# Minibinder mutations against a Bacteroidota adhesin

The target was an adhesin from Bacteroidota, possibly a single domain of it.

Target sequence: MNSPTIIPITITEIAQQEILKALTIKGIPEDYYLRVGLRGSACSASYLIGFDKKEDHDELYEIDGIQLIINKHHLMYLIGVELDFEEDGNGFTFNK

Starting binder sequence: QFFLPFVAPGTELILPYPYDDGGRLREILSKIKRKNGKISAKITYYYVNENGEEDEDEDEKIVENKTEEEVKKIMEELAKEYKAR

Predicted complex (target, then binder):
């Protein structure tokens, strides 16, 4: 099986731990992965995060043992983004 | 247990849904505020097209001062009502 040729995002150590904790929660369907994506216009897109079903428009990445799906159409806008987690009640954050 | 990692303002949280017959309904939470053990948020729901993008006909519902269990029930009912089309 071919591996992806790029690592599109970085994930901080604290965000990795929070994702792993979330994966232990009951109710996540077997064929679901962590999605990182975008919603909105090209000028003012919002980041999306959550567990979602992999579809044909997605590419699967493995980053530090975490499997993510990213819509191929969103990939170029996500390259270089950092996924972090702020314990002060803000939760998952995306940094440019 | 309701699956609800915190997300920062400006980030939208996708919730996993077991209802995938007939279409790809997505429900997201945004503008999430937590106070006194209660949640206020905007639920946005829409079908996802073949390219994984939002179809034009999204809808939304505001919830205020709800427990996590109440929000989960609201999202499940919205999904049942909306999924058929």
């Amino acid at each position: 099986m071919n591996s992806p040729t790029i690592i599109p995002i970085t994930i901080t150590e604290i965000a990795q731990q929070e994702i792993l904790k979330a994966l232990t929660i009951k109710g996540i369907p077997e064929d679901y992965y962590l999605r990182v994506g975008l919603r909105g216009s090209a000028c003012s897109a919002s980041y999306l995060i959550g567990f979602d079903k992999k579809e044909d428009h997605d590419e699967l990445y493995e980053i530090d043992g975490i499997q993510l799906i990213i819509n191929k159409h969103h990939l170029m806008y996500l390259i270089g983004v950092e996924l972090d987690f702020e314990e002060d009640g803000n939760g998952f954050t995306f940094n440019k | 247990q309701f699956f609800l990692p915190f997300v920062a303002p400006g980030t939208e949280l996708i919730l996993p849904y077991p209802y995938d017959d007939g279409g790809r309904l997505r429900e997201i939470l945004s503008k999430i505020k937590r106070k006194n053990g209660k949640i206020s948020a905007k639920i946005t729901y829409y079908y996802v097209n073949e390219n994984g993008e939002e179809d034009e006909d999204e809808d939304e519902k505001i919830v205020e001062n709800k427990t996590e269990e109440e929000v989960k029930k609201i999202m499940e009912e919205l999904a049942k009502e909306y999924k058929a089309r």

All structures and changes in binding were computed predictions, not laboratory measurements.

1. The first candidate carried I14V and E50D. Binder Ile14 had packed against target Arg35, Leu48, Ile49 and Gly50, while Glu50 grazed target His57. The ranking was essentially unchanged, so the starting design remained the reference. Val14 still touched target Leu48 and Gly50 and kept a backbone hydrogen bond to Ile49, suggesting that a smaller branched side chain sufficed.

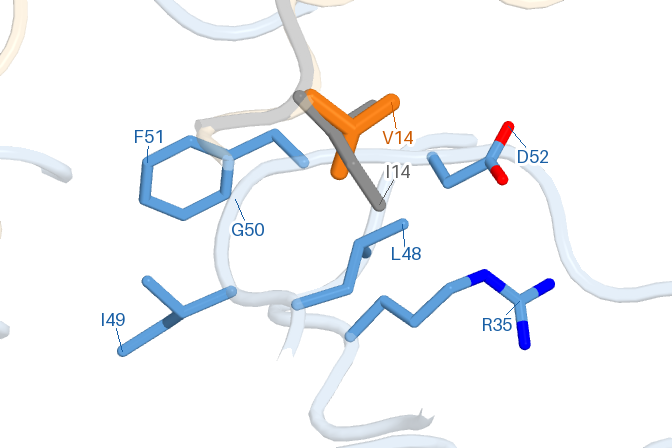
I14V beside target Arg35, Leu48 and Gly50, with the old side chain gray, the new one orange and target residues blue. Dashes in these pictures mark polar contacts in a single prediction; only those that persist from model to model count as bonds in the text.

2. F3W and L15V replaced binder residues that only brushed target Ile25 and Phe51, respectively. The candidate was predicted to bind better and became the reference. Trp3 lay against target Ala22, Leu34, Phe51 and Phe92, whereas Val15 made no lasting contact. The larger ring filling this hydrophobic patch was a plausible explanation, although neither mutation was tested alone.

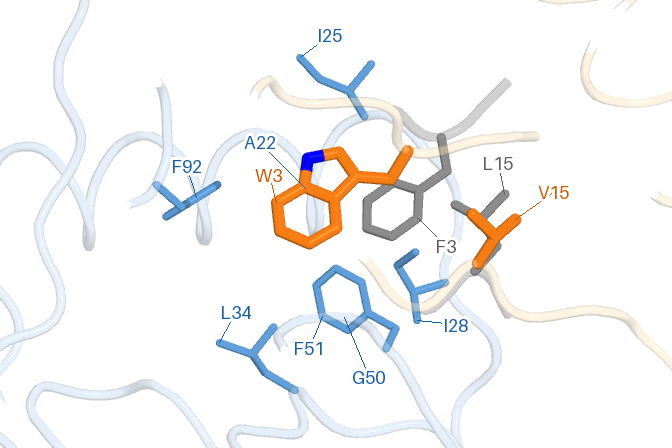
F3W and L15V with target Ala22, Leu34, Phe51 and Phe92.

3. F2Y and F6P altered the binder's N-terminal loop, where Phe2 grazed target Lys26 and Phe6 touched target Gly89. The candidate ranked about level with the reference and was not kept. Pro6 met target Phe85 and Gly91 and preserved the backbone hydrogen bond to Phe92, which may have mattered more than the side chain.

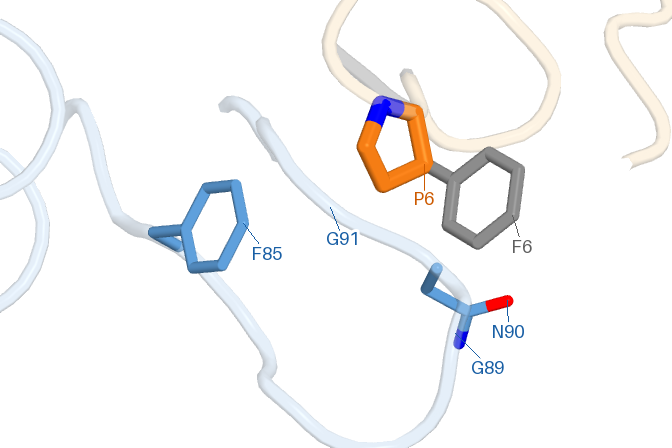
F6P near target Phe85, Gly89 and Gly91.

4. P5F was paired with Y17K. Binder Pro5 had rested on target Phe92, and the Tyr17 backbone hydrogen-bonded to target Tyr32. The modelled interaction got weaker. Lys17 kept that bond, while Phe5 reached target Ile49, Phe51 and Phe92. Binder Trp3 lost target Phe51, so the two rings may have competed for one patch.

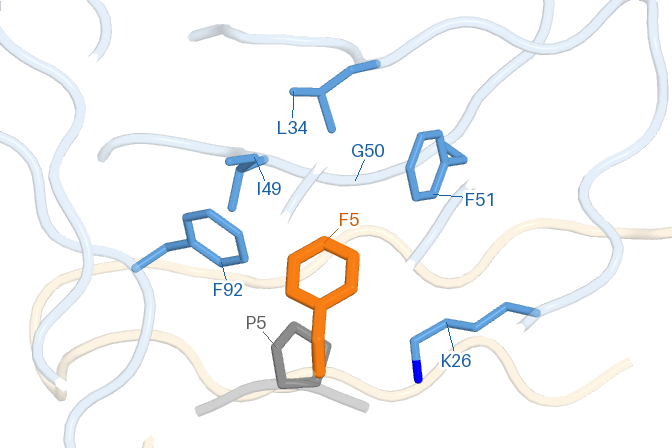
P5F beside target Ile49, Phe51 and Phe92.

5. W3F and V7F changed the binder's tryptophan on the hydrophobic patch and a valine lightly touching target Ile49 and Asn90 through Phe92. The pair ranked far worse. Phe7 packed against target Ile49 and Phe92, but Phe3 held no stable contact, suggesting that the new packing could not replace the tryptophan's.

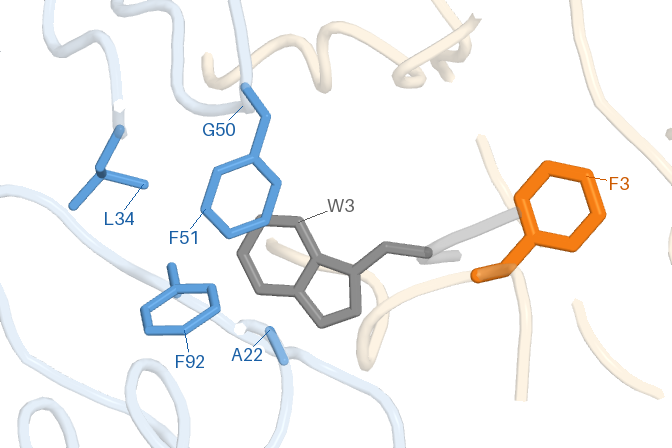
W3F with target Ala22, Leu34, Phe51 and Phe92.

6. F6Q and E12P came next. Binder Phe6 had touched target Gly89, while Glu12, in the first strand, formed a salt bridge with target Arg39 and backbone bonds with Tyr47 and Ile49. The candidate underperformed in silico. Gln6 retained the backbone bond to target Phe92, but Pro12 kept only the one to target Ile49. Proline has neither a charge nor an amide hydrogen, which probably hurt here.

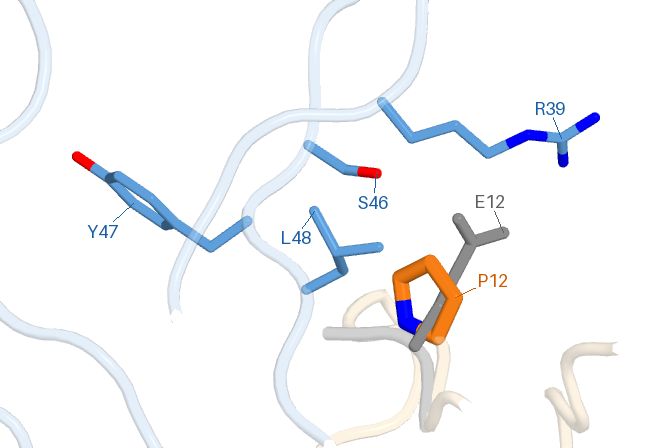
E12P near target Arg39, Ser46 and Tyr47.

7. This candidate combined L13Q, I14Y and R24G. Binder Leu13 had grazed target Ile49 and Gly50, Ile14 packed around target Leu48, and Arg24 formed salt bridges with target Asp52 and Glu55. The calculation strongly disfavored it. Tyr14 gained a hydrogen bond to target Asp52, but Gly24 lost both bridges, perhaps the greater effect on this acidic surface.

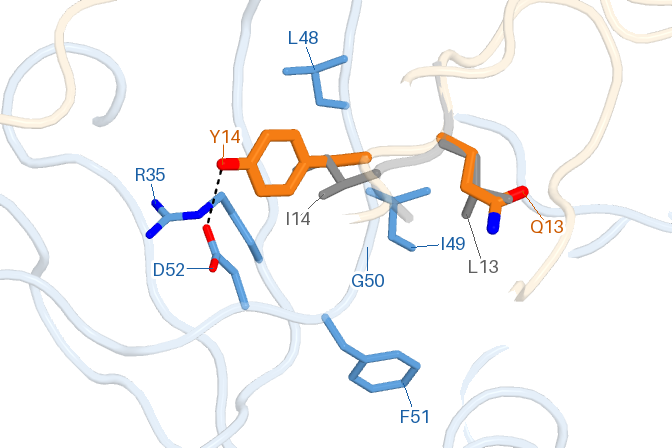
I14Y and L13Q with target Arg35, Leu48, Ile49 and Asp52.

8. V7W and R24N replaced the binder's loosely engaged valine near target Asn90 and its arginine bridging target Asp52 and Glu55. Predicted binding was much worse. Trp7 made backbone bonds to target Asn90 and Gly91, but Asn24 found no steady partner and binder Ala8 lost its bond to target Phe92. Both lost charge pairing and a disturbed loop could have contributed.

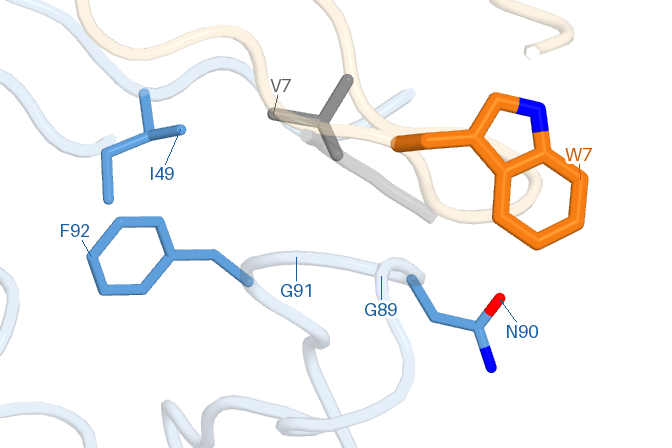
V7W beside target Asn90, Gly91 and Phe92.

9. F6K, E12K and R24Y changed the binder's contact with target Gly89 and its salt-bridge partners for target Arg39, Asp52 and Glu55. The candidate ranked worse. Lys6 hydrogen-bonded to target Gly89, Lys12 kept the strand pairing, and Tyr24 lay against target Glu55 and His57. These contacts apparently did not repay the lost salt bridges.

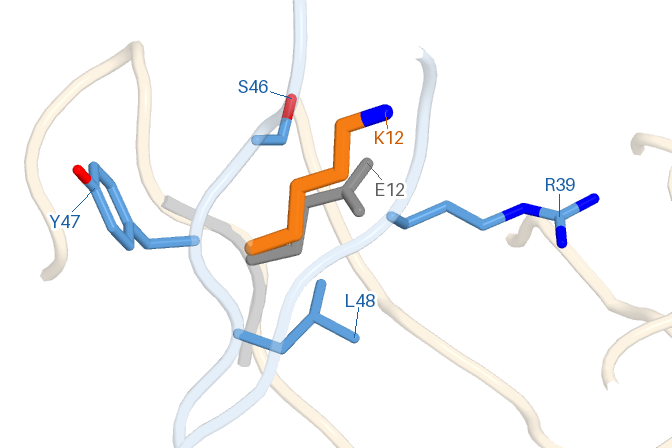
E12K near target Arg39, Ser46 and Tyr47.

10. A8Y, N51L and E53S were made together. The binder's Ala8 backbone had hydrogen-bonded to target Asn90 and Phe92, its Asn51 backbone to target Asn71, and Glu53 to target His74. The modelled interaction became much weaker. The pose shifted, all those bonds vanished, and Tyr8 met target Phe85 and Gly91. Its ring may not have fitted where alanine sat.

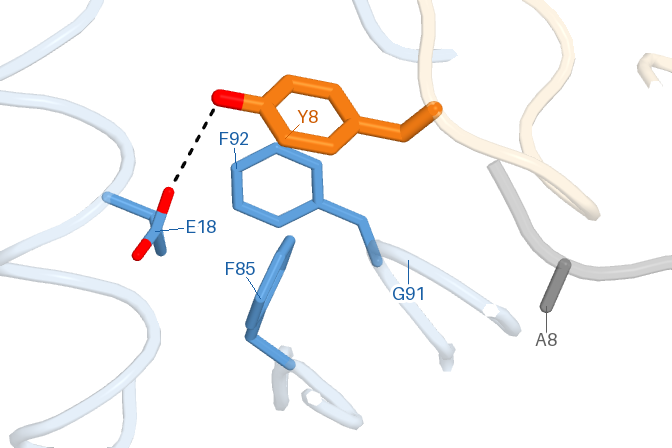
A8Y with target Phe85, Gly91 and Phe92, the old binder overlaid on the new pose.

11. G10D and N51H affected binder loop residues whose backbones bonded to target Tyr47 and Asn71, respectively. The pair underperformed by a wide margin in silico. Both new residues made only glancing contacts, and binder Glu54 lost its salt bridge to target Arg39. Glycine may have allowed a backbone shape that aspartate could not easily adopt.

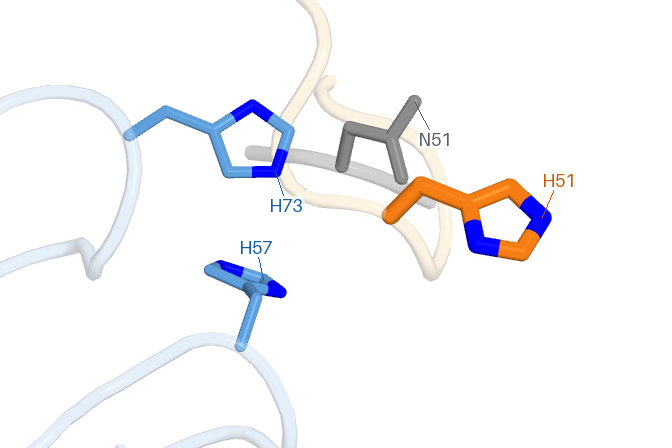
N51H near target His57 and His73.

12. W3L, A8Y and N51S changed the binder's ring on the hydrophobic patch, its alanine bonded to target Asn90 and Phe92, and its asparagine bonded to target Asn71. The candidate ranked far worse. Leu3 merely brushed target Lys26, while Tyr8 hydrogen-bonded to target Glu18 in a shifted pose. Both candidates containing Tyr8 had moved, suggesting that bulk there displaced the loop.

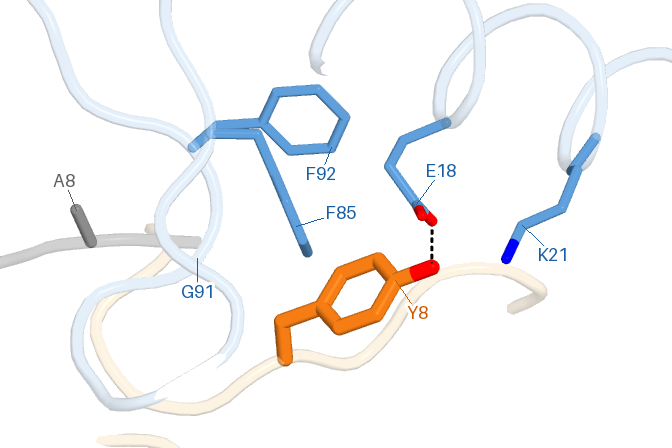
A8Y with target Glu18, Phe85 and Gly91, the old binder overlaid on the new pose.

13. L13Q, I14L and E54Q altered two binder strand residues facing target Ile49 and Gly50, plus a glutamate paired with target Arg39. The candidate was predicted to bind worse. Leu14 touched target Leu48 and Asp52 but no longer Gly50, and Gln54 exchanged the salt bridge for a hydrogen bond. Altered shape, lost charge or the polar Gln13 could each have been responsible.

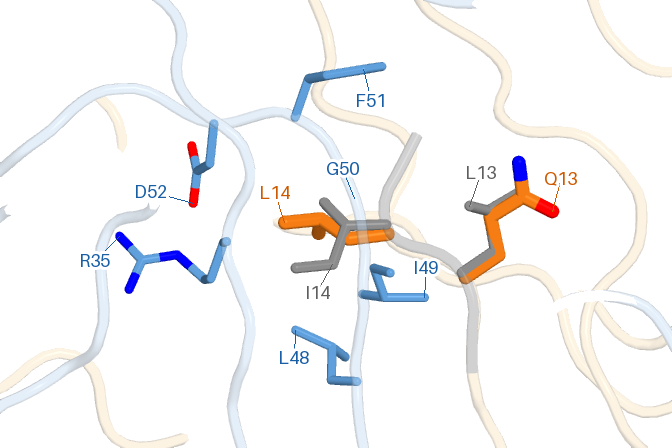
I14L and L13Q beside target Leu48, Gly50 and Asp52.

14. L13Y and I14T revisited that strand, where binder Leu13 grazed target Ile49 and Ile14 paired with its backbone. The calculation heavily disfavored them. Tyr13 packed against target Ile49 and Gly50, but Thr14 left target Leu48 for Asp52 and bonded to Phe51 instead of Ile49. Since similarly sized valine had been tolerated, threonine's polarity was a possible cause.

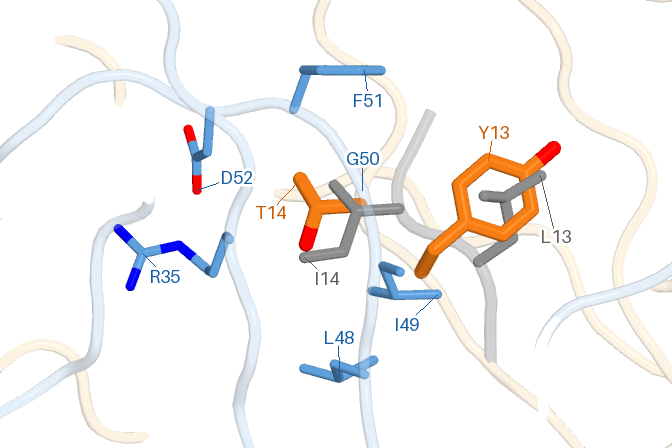
I14T and L13Y with target Leu48, Ile49, Phe51 and Asp52.

15. F6E, P16M and M75L were combined. Binder Phe6 had touched target Gly89, Pro16 rested on target Tyr32 and Phe51, and Met75, in the helix, had no steady target contact. The candidate far outperformed the reference in silico and replaced it. Glu6 kept just the backbone bond to target Phe92, Met16 met target Tyr32 and Asp52, and Leu75 stayed off the interface. Binder Trp3 gained target Gly50 and binder Gly10 bonded to target Ser46, although other contacts were lost. Better seating was possible, but the contacts neither explained so large a gain nor singled out one mutation.

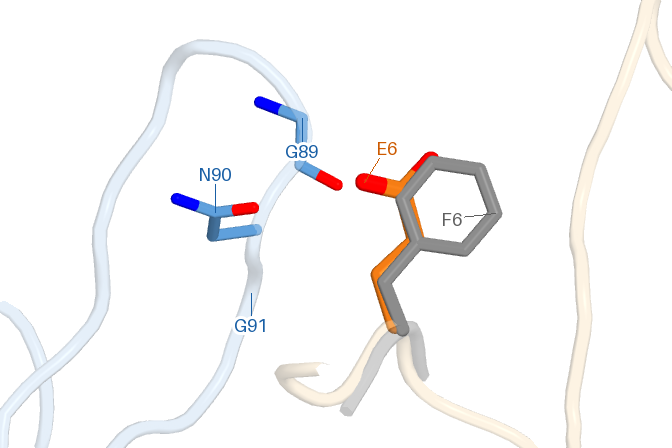
F6E near target Gly89, Asn90 and Gly91.

16. T11I and E56D changed binder Thr11, which packed against target Phe94, and Glu56, which had no stable partner. The modelled interaction got far weaker. The binder took a different pose, with Ile11 against target Phe51 and Phe92. The more hydrophobic side chain may have been drawn to the patch that binder Trp3 occupied in the reference.

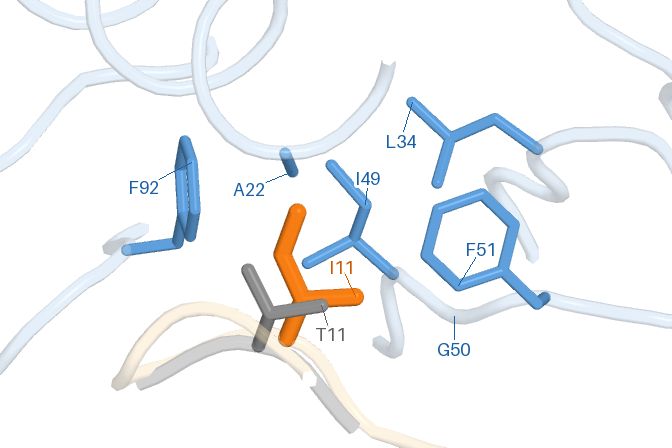
T11I with target Phe51 and Phe92, the old binder overlaid on the new pose.

17. T11I recurred with M16P and K38L. Binder Thr11 had touched target Phe94, Met16 lay on target Tyr32 and Asp52, and Lys38 was off the interface. The candidate ranked far below the reference. Pro16 made only faint contacts, and Ile11 again met target Phe51 and Phe92 in a different pose, pointing to the shared mutation as the likely cause.

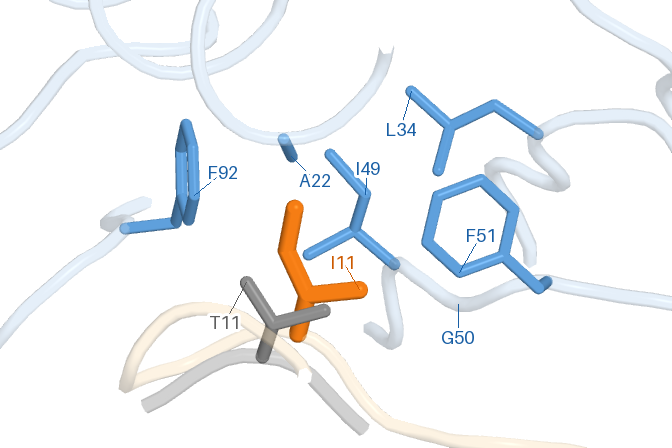
T11I near target Leu34, Phe51 and Phe92, the old binder superimposed on the new pose.

18. E6Y, R24D and I28L were applied together. Binder Glu6 had bonded to the backbone of target Phe92, Arg24 bridged target Asp52 and Glu55, and Ile28 packed against target Arg39 and Leu48. Predicted binding was far worse. Tyr6 kept its bond, but Leu28 lost target Leu48 and Asp24 made no lasting contact, plausibly because the acidic surface repelled it.

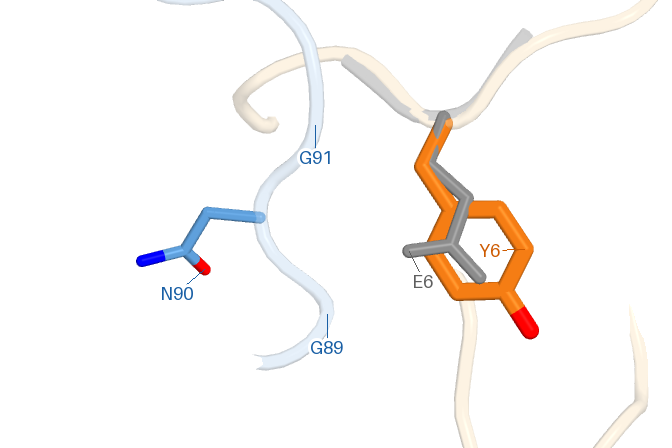
E6Y beside target Gly89, Asn90 and Gly91.

Candidate 15 was the best overall. It carried F3W, F6E, L15V, P16M and M75L, ranked far better than the starting design and had a confidently predicted interface.

Final binder sequence: QFWLPEVAPGTELIVMYPYDDGGRLREILSKIKRKNGKISAKITYYYVNENGEEDEDEDEKIVENKTEEEVKKILEELAKEYKAR

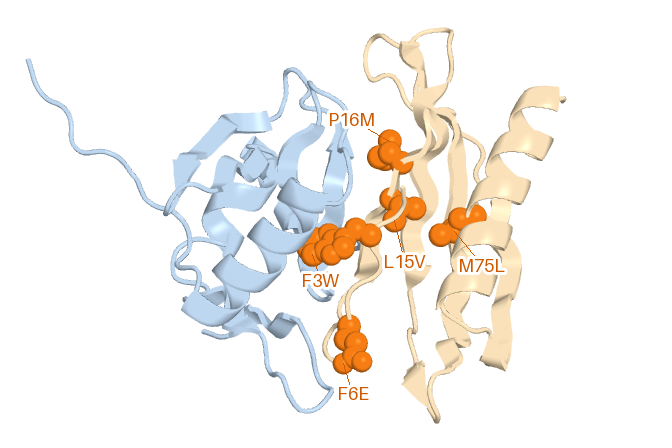
The final complex, with the target pale blue, the binder pale orange and side chains that differ from the start as orange spheres.

The predictions favored a binder that placed tryptophan at position 3 on the target's hydrophobic patch of Ala22, Leu34, Phe51 and Phe92. Backbone pairing carried much of the rest, joining binder positions 6 and 8 to target Phe92 and Asn90, and positions 12 and 14 to target Tyr47 and Ile49. Binder position 14 suited isoleucine or valine. Complementary charges flanked the strand, with binder Glu12 facing target Arg39 and binder Arg24 facing target Asp52 and Glu55. The binder's Glu6, Met16 and Leu75 were favored as a set.

The calculation disfavored candidates with bulky rings at binder positions 5, 7 or 8, aspartate at 10 or isoleucine at 11, as well as all those that replaced Trp3, Glu12, Leu13, Arg24 or Asn51. Because mutations always came in groups, these preferences for single positions remained inferences.